The target is a Uma2 family endonuclease from a Terriglobia bacterium.

Target sequence: MSTTALVTSEQYLALPDEFDRSGNRIKDELIGGEIVRMALPSNRHDRIKNLINQLLILYLASHQELGLESLVEMGAEVTKHDVFVPNVSVVKHDRQTSEARVFQGAPDLAIEVVSPSDSASHLKAKVDAYLKNGSQTVWVVYPDTRSVVVHSGDSAREFKADQKIEDPLLPDFFTPVSTFFNLT

Starting minibinder: PPEGETPEEQRERHRRWRRRLGRPETFAEYKRLLDRILERYGDDPEDRRVLRGIHIEWIHEYNARQQ

Here is the predicted structure of the unmutated complex.
């Protein structure tokens, strides 16, 4: 297996779209040169993602001086062998390009909502690649335990449901983690 | 259930695409070929269900040749 050449981001991004029998685009990622199929998200997973993004939009609307915006399911070319699709990302406004199909480089904050189909090794590889290639922080959101781990450099801090999340990119965001899981 | 091709029809579609791709010698040549094929045949819904997989196979074969 050592001589199976890795798929590059250029090769991956040139691939035609694939659609299922219902006409939905089949989604995947490029992780360490491997094309990895994304499972269809559960209703719960999608709602958690949407809640997090809604809270970020409200926060950023009142903190326009930060020059940040949130993006949902925006692909990011993180390295020549990594093209990820974080569930939510936060980026500085001036990093947008009008012609790119994907965001160039790791987002300033990447947010991954864990699903049962996720590989622990792929998730670890993604977190490491984000941080090494420009992300200030990465959130890993665990629906089953209603917690978030915020990764920053070599450290990680867990915030449980009754705690308020903290991220230096988002001063005064201080949102209770339980709010991300309020699905009623 | 949604309409789909029979296994025989899918095998023939796969063979047809493999013939069309040939053996380009560079990635730039491959990309130009892919763009022309998509422009000409990309509207067929049955192609859209198999085309990405066929091209992934070709990329792996191409990368193996480069070693």
């Amino acid at each position: 297996m050592s001589t199976t050449a890795l798929v590059t981001s250029e090769q991956y991004l040139a691939l035609p779209d694939e659609f299922d029998r219902s006409g939905n685009r089949i989604k995947d990622e490029l992780i360490g040169g491997e094309i990895v199929r994304m499972a269809l998200p559960s209703n719960r997973h999608d709602r958690i993602k949407n809640l997090i993004n809604q809270l970020l939009i409200l926060y950023l609307a009142s903190h326009q001086e930060l020059g940040l915006e949130s993006l949902v399911e925006m692909g990011a070319e993180v390295t020549k062998h990594d093209v990820f699709v974080p569930n939510v990302s936060v980026v500085k406004h001036d990093r947008q390009t009008s012609e790119a199909r994907v965001f160039q480089g790791a987002p300033d904050l990447a947010i991954e909502v864990v699903s049962p189909s996720d590989s622990a090794s792929h998730l670890k590889a993604k977190v490491d690649a984000y941080l090494k290639n420009g992300s200030q922080t990465v959130w890993v959101v665990y629906p089953d335990t209603r917690s978030v781990v915020v990764h920053s450099g070599d450290s990680a801090r867990e915030f449980k449901a009754d705690q308020k999340i903290e991220d230096p990119l988002l001063p005064d965001f201080f949102t209770p983690v339980s709010t991300f899981f309020n699905l009623t | 259930p949604p309409e789909g091709e029979t296994p025989e029809e899918q095998r023939e579609r796969h063979r047809r695409w493999r013939r069309r791709l040939g053996r380009p010698e560079t990635f730039a040549e491959y990309k130009r070929l892919l763009d022309r094929i998509l422009e000409r045949y990309g509207d067929d819904p049955e192609d859209r269900r198999v085309l990405r997989g066929i091209h992934i196979e070709w990329i792996h074969e191409y990368n193996a040749r480069q070693q």

None of these binders has been made or assayed; their structures and binding effects are all predictions.

## Round 1: Position 63

The starting design is our template, and the first substitution is N to D at position 63, in the binder's third helix. N63 rests against the target's A5 and hydrogen-bonds to its Q11. The change is predicted to diminish binding and is not kept. The variant has no reliable placement on the target, so we can only infer the cause: aspartate preserves the shape of asparagine, but adds a charge and cannot donate a side-chain hydrogen bond.

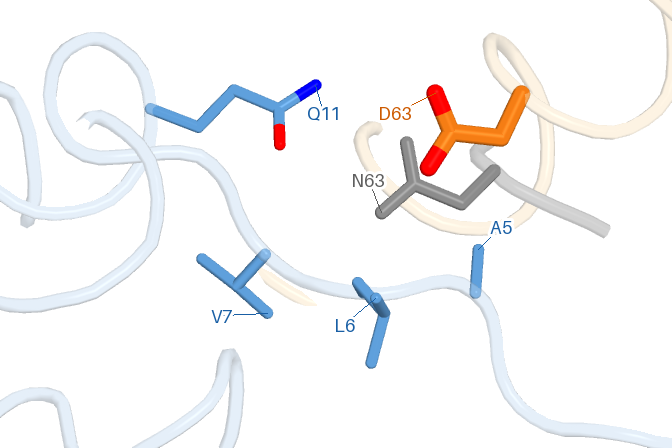
N to D at position 63, with the old side chain in gray, the new one in orange, and target A5, L6, V7 and Q11 in blue. The close-ups each come from a single predicted structure, whose polar contacts are dashed; the text counts only contacts that most of the models share.

## Round 2: Position 52

Next is R to Q at position 52, in the same helix. This arginine lies against target L15 and E18, hydrogen-bonds to the backbone of P16 and forms a salt bridge with D28. Computed binding goes down sharply, and R52 stays. The bound geometry becomes uncertain. Glutamine is shorter and neutral, so it presumably cannot replace either the reach or the charge pairing.

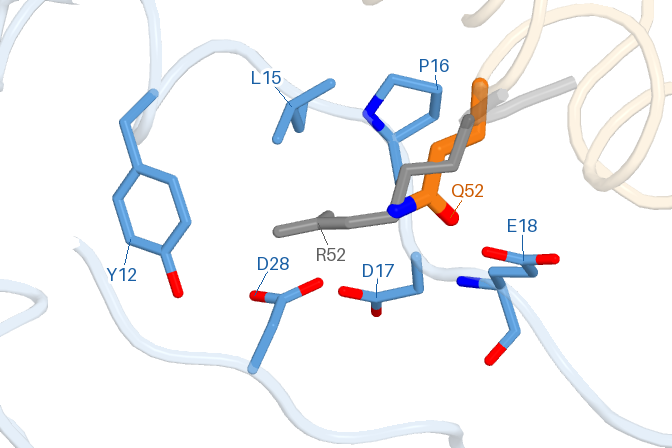
R to Q at position 52, among target L15, P16, E18 and D28.

## Round 3: Positions 34, 63 and 67

This round combines L to I at position 34, N to Q at position 63 and Q to I at position 67. Binder L34, in helix 2, contacts target P16; N63 bonds to target Q11; and the terminal Q67 grazes target T3 and A5. The set is predicted to destabilize the complex severely and is dropped. No dependable docking emerges. Lengthening the amide at 63 might spoil its hydrogen bond, but that effect is not isolated.

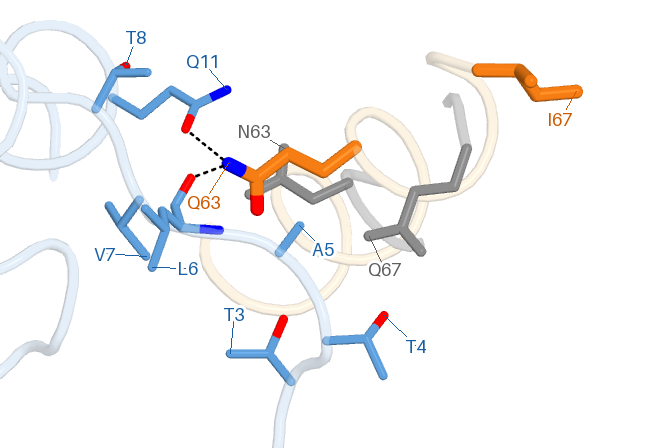
N to Q at position 63 and Q to I at position 67, near target T3, A5 and Q11.

## Round 4: Positions 5, 48 and 52

Here we have E to Q at position 5, R to Y at position 48 and R to E at position 52. The binder's loop residue E5 brushes target R21, R48 in helix 3 meets target F19 through packing and a backbone hydrogen bond, and R52 pairs with target D28. Computed binding falls steeply, leaving the template unchanged. The variant cannot be placed with confidence, but an acid facing target D28 is a plausible contributor.

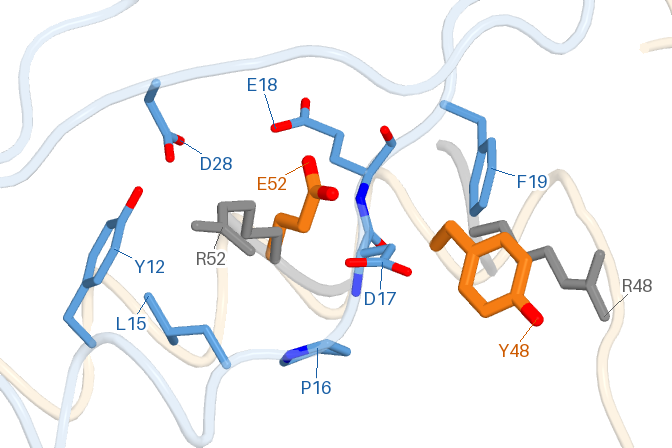
R to E at position 52 and R to Y at position 48, overlaid on the template's pose beside target E18, F19 and D28.

## Round 5: Position 63

N to I at position 63 puts a hydrocarbon in place of the amide that meets target A5 and Q11. This is predicted to diminish binding greatly, so N63 remains. There is no trustworthy bound structure to inspect. Isoleucine's side chain cannot hydrogen-bond at all, which may be why it costs more than aspartate.

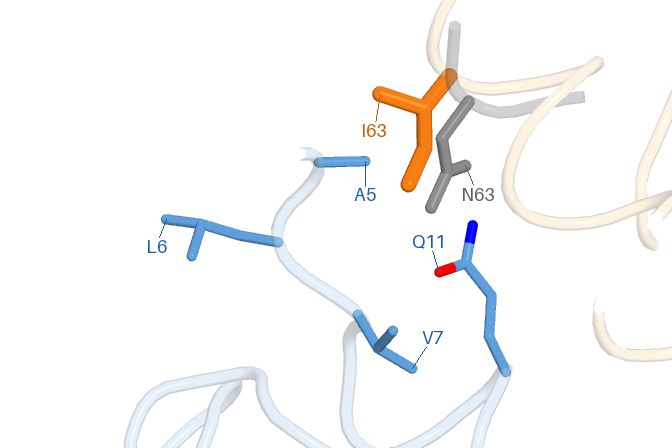
N to I at position 63, beside target A5, L6, V7 and Q11.

## Round 6: Positions 4, 38 and 63

The substitutions are G to E at position 4, L to W at position 38 and N to M at position 63. In the template, loop residue G4 skims target R21, L38 in helix 2 leans on target P16, and N63 engages target Q11. Computed binding goes down heavily, and all are discarded. With the binding mode unresolved, both crowding by tryptophan and loss of the amide are possible causes.

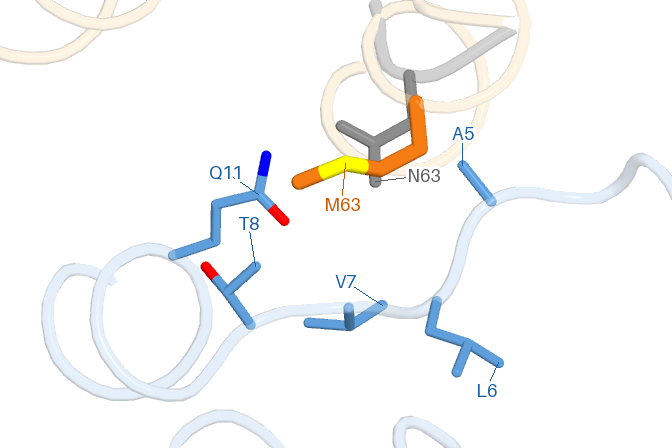
N to M at position 63, overlaid on the template's pose near target A5, L6 and Q11.

## Round 7: Position 27

F to K at position 27 replaces a helix 2 ring that lies across target E10 and Q11. The substitution is predicted to destabilize the complex and is not adopted. Lysine does form a salt bridge with target E10, but an ion pair competing with water apparently repays less than the ring's packing provides.

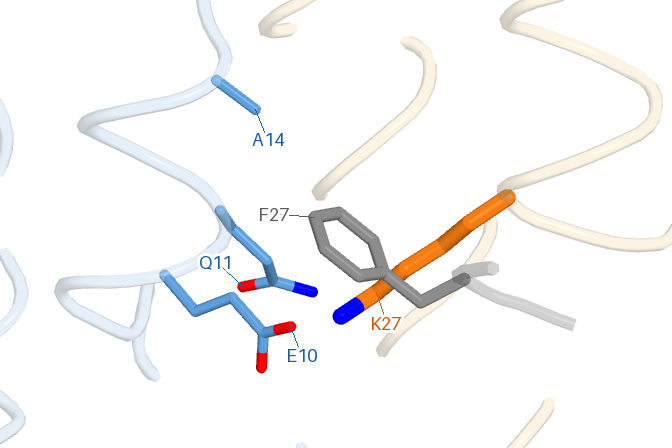
F to K at position 27, facing target E10, Q11 and A14.

## Round 8: Position 27

The same ring over target E10 and Q11 is exchanged again, by F to R at position 27. Computed binding goes down, so F27 stays. Arginine only grazes target E10 and A14, and a new backbone hydrogen bond between binder E5 and target R21 does not compensate. Both basic replacements suggest that packing matters more here than charge.

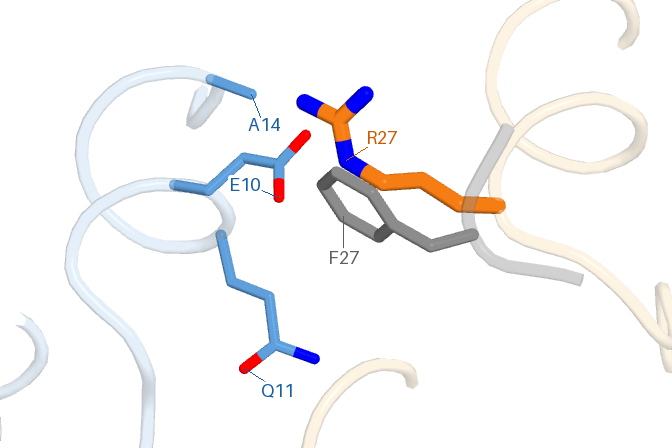
F to R at position 27, facing target E10, Q11 and A14.

## Round 9: Position 55

H to F at position 55 alters a helix 3 residue that sits against target P16. This is predicted to boost binding greatly, and the variant becomes the template. Phenylalanine settles onto target A14 and L15, nonpolar residues that probably suit it better than they suit a polar imidazole.

The neighbours adjust too. Binder R48 gains a hydrogen bond to the backbone of target D17, R52 adds a salt bridge with target E18, and R49 shifts from target R21 to E18, while I59 loses contact with target L15. Some of the benefit may come from this reseating of the helix.

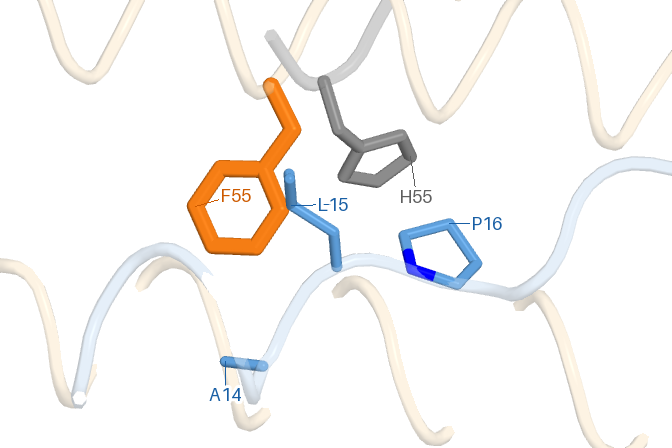
H to F at position 55, beside target A14, L15 and P16.

## Round 10: Positions 3, 31 and 55

Now come E to P at position 3, K to R at position 31 and F to Y at position 55. Loop residue E3 touches target R21, K31 in helix 2 touches target A14, and F55 covers target A14 and L15. Computed binding drops sharply, and the template stands. Proline lets go of the target, while R31 adds a salt bridge to target E10 and Y55 a hydrogen bond to the backbone of target Q11, both retaining their packing. These contacts do not readily explain the loss, though partly burying a hydroxyl could be costly.

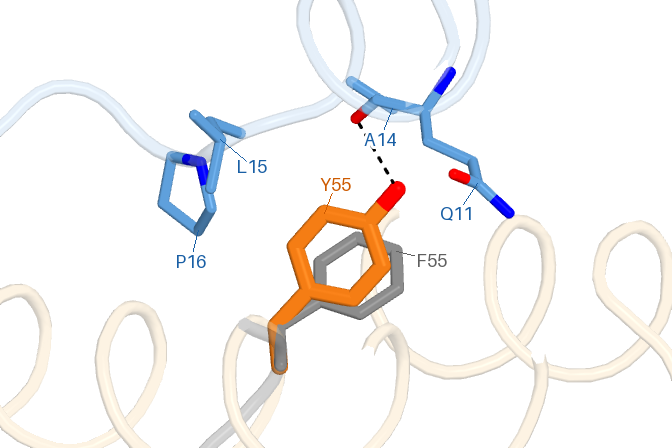
F to Y at position 55, near target Q11, A14, L15 and P16.

## Round 11: Position 33

L to E at position 33 changes a helix 2 residue with no persistent target contact. Computed binding is essentially unchanged, and the template keeps L33. The glutamate also stays off the target, which may explain the tolerance. Binder L34 loses target P16 and R52 loses target E18, suggesting that those particular contacts are dispensable.

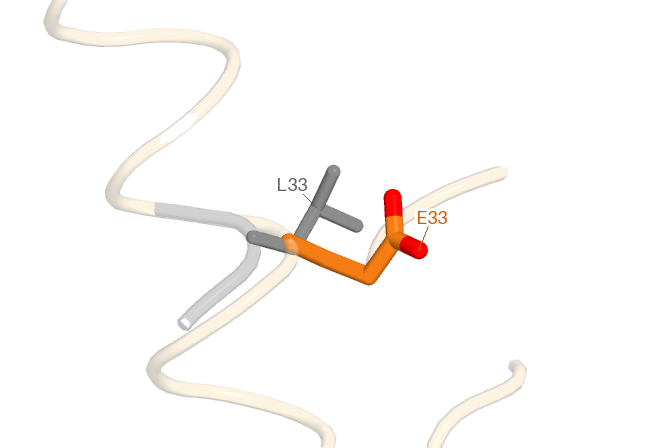
L to E at position 33, with no target residue near enough to show.

## Round 12: Positions 34, 49 and 61

This variant carries L to I at position 34, R to T at position 49 and E to V at position 61. L34 contacts target P16; in helix 3, R49 forms a salt bridge with target E18 and E61 has no regular partner on the target. The predicted stability of the complex holds level, and none is carried forward. I34 still meets target P16, T49 touches and hydrogen-bonds to target E18, and V61 stays clear, so the replacements seem to do comparable work.

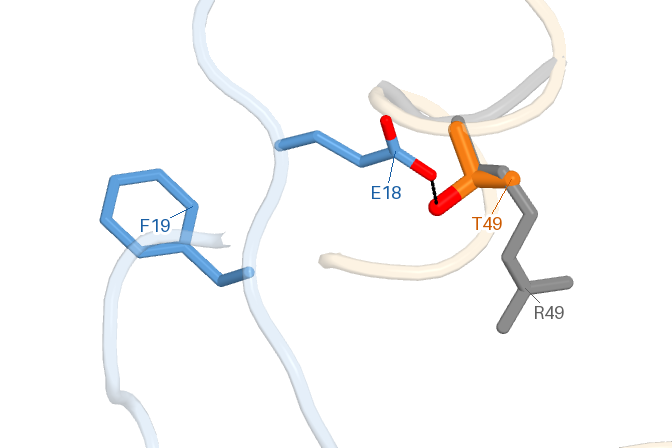
R to T at position 49, next to target E18 and F19.

## Round 13: Positions 27, 48 and 52

F to L at position 27 comes with R to Q at position 48 and R to E at position 52. F27 covers target E10, Q11 and A14; R48 engages target D17 and F19; and R52 reaches across target L15 and P16 and pairs with E18 and D28. Together they are predicted to diminish binding severely and are set aside. No convincing bound arrangement remains. As in round 4, charge reversal at 52 is a suspect, though its companions may contribute.

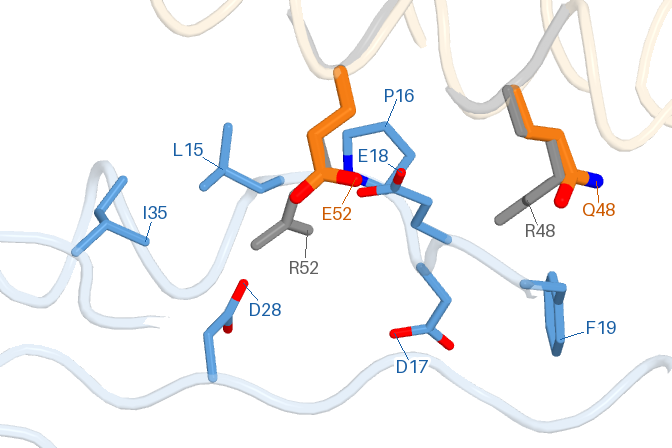
R to E at position 52 and R to Q at position 48, overlaid on the template's pose by target D17, E18, F19 and D28.

## Round 14: Positions 49, 55 and 67

We next see R to Y at position 49, F to I at position 55 and Q to H at position 67. R49 pairs with target E18, F55 lies on target A14 and L15, and Q67 brushes target A5. Computed binding goes down a long way, and the template is retained. Y49 turns to target D20 and R21, I55 shifts to target L15 and P16, and H67 is disengaged. Binder R48 also loses its bond to target D17, and R52 its packing against target P16. The seating gained in round 9 seems partly undone.

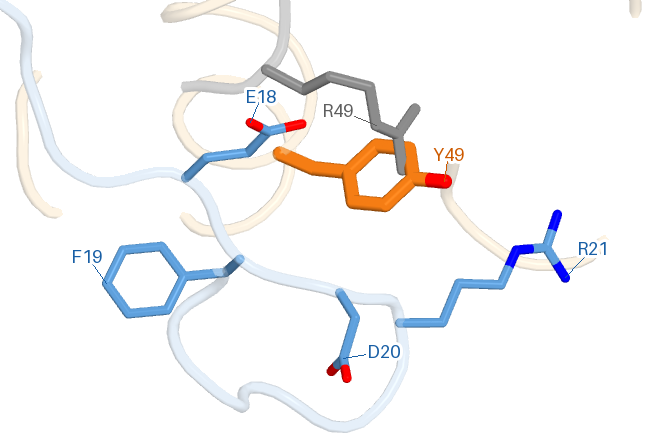
R to Y at position 49, alongside target E18, F19, D20 and R21.

## Round 15: Positions 52, 61 and 64

Helix 3 receives R to Y at position 52, E to P at position 61 and A to P at position 64. R52 bridges target E18 and D28, E61 is off the interface, and A64 lightly touches target A5. The combination is predicted to destabilize the complex greatly and goes no further. Its placement is uncertain, but tyrosine cannot form the salt bridges, and prolines probably disrupt the helix around binder N63.

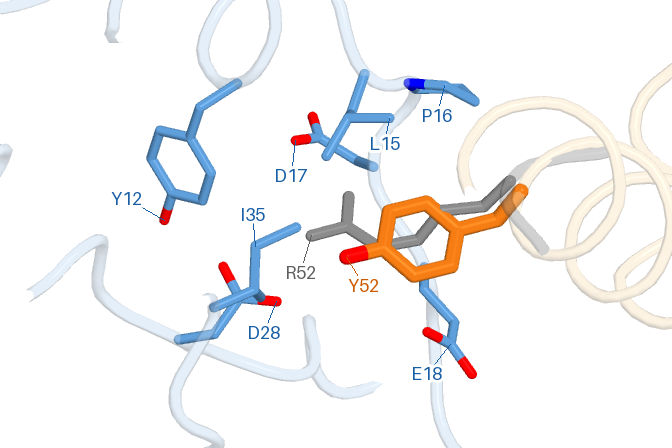
R to Y at position 52, overlaid on the template's pose among target L15, P16, E18 and D28.

## Round 16: Positions 3, 49 and 52

The changes are E to L at position 3, R to E at position 49 and R to P at position 52. E3 contacts target R21, both arginines pair with target E18, and R52 also reaches target D28. Computed binding plunges, so the template continues. No clear docking survives. Likely liabilities are an acid near target E18 and a proline that both removes the arginine and strains helix 3.

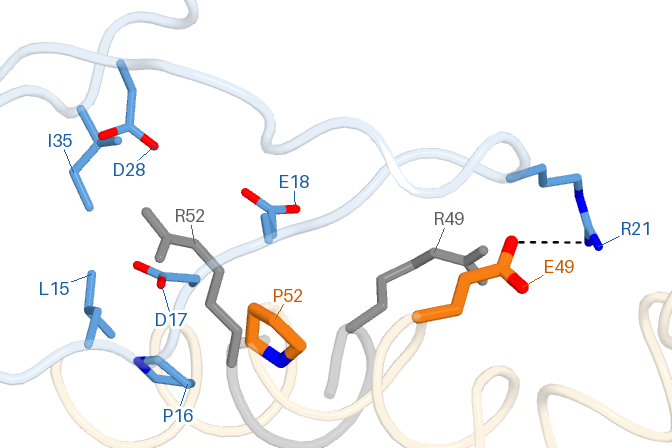
R to P at position 52 and R to E at position 49, near target P16, E18, R21 and D28.

## Round 17: Positions 24, 54 and 59

This round brings P to I at position 24, I to F at position 54 and I to L at position 59. Neither P24, in a loop, nor I54, in helix 3, consistently touches the target; I59, further along that helix, rests on target Q11. The set is predicted to boost binding and becomes the template. L59 still meets target Q11, while I24 and F54 remain off the interface, so the contacts leave the gain unexplained. Leucine's greater preference for helices could help, but no substitution can be credited alone.

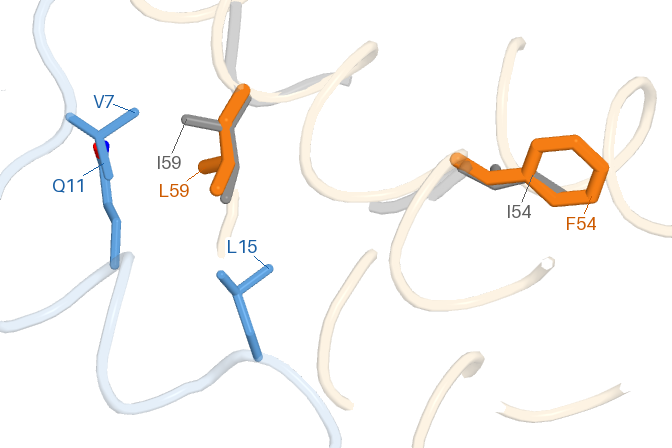
I to L at position 59 and I to F at position 54, with target V7, Q11 and L15.

## Round 18: Positions 38, 56 and 63

L to F at position 38 is joined by I to L at position 56 and N to H at position 63. L38 contacts target P16, I56 in helix 3 fits against target L15 and I35, and N63 now hydrogen-bonds to target Q11 and the backbone of L6. Computed binding goes down steeply, and none is kept. The complex is too uncertain to read. Losing N63 fits the earlier pattern, although altered packing at 38 or 56 may also matter.

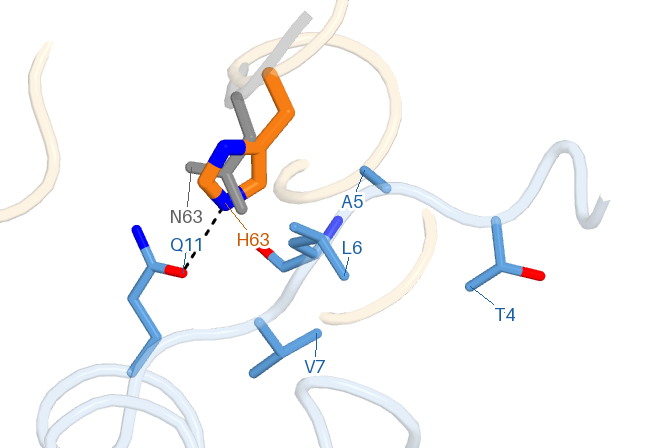
N to H at position 63, beside target A5, L6 and Q11.

## What the target wants

The best design is the round 17 template, predicted to bind far better than the start. It carries H to F at position 55, P to I at position 24, I to F at position 54 and I to L at position 59.

Final sequence: PPEGETPEEQRERHRRWRRRLGRIETFAEYKRLLDRILERYGDDPEDRRVLRGFFIEWLHEYNARQQ

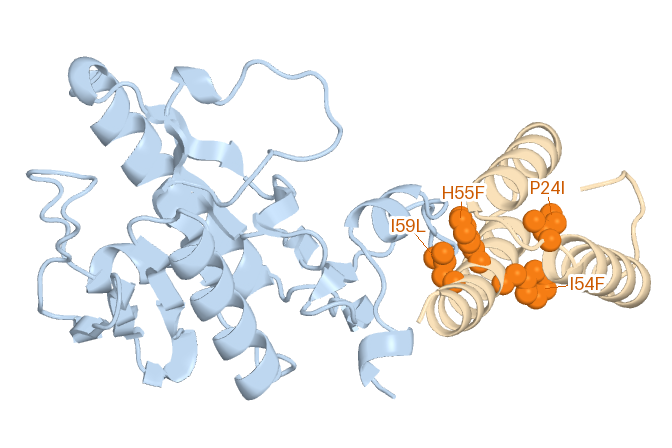
The whole final complex, with the target pale blue, the binder pale orange and side chains that differ from the start as orange spheres.

In this confidently modelled interface, the predictions favor nonpolar packing flanked by specific polar anchors on helix 3. Position 52 wants arginine, which reaches the target's P16 backbone and its acidic E18 and D28. Position 63 wants asparagine, a short neutral amide that bonds to target Q11 and the L6 backbone. Between them, phenylalanine at 55, over target A14 and L15, gives the only gain traceable to a single substitution.

Around that core, the favored design keeps aliphatic residues at 56 against target L15 and I35, at 59 against target Q11, and at 34 and 38 against target P16. Binder F27 and K31 meet target A14, and R48 holds target D17 and F19. Positions 33, 34, 49 and 61 appear to allow some variation.

The predictions argue against replacing R52 or N63, or trading the ring at 27 for a positive charge. Prolines in helix 3 and tyrosine or isoleucine at 55 also look unfavorable, though they appear only alongside other substitutions. An added salt bridge or hydrogen bond is not, by itself, a reason to expect tighter binding.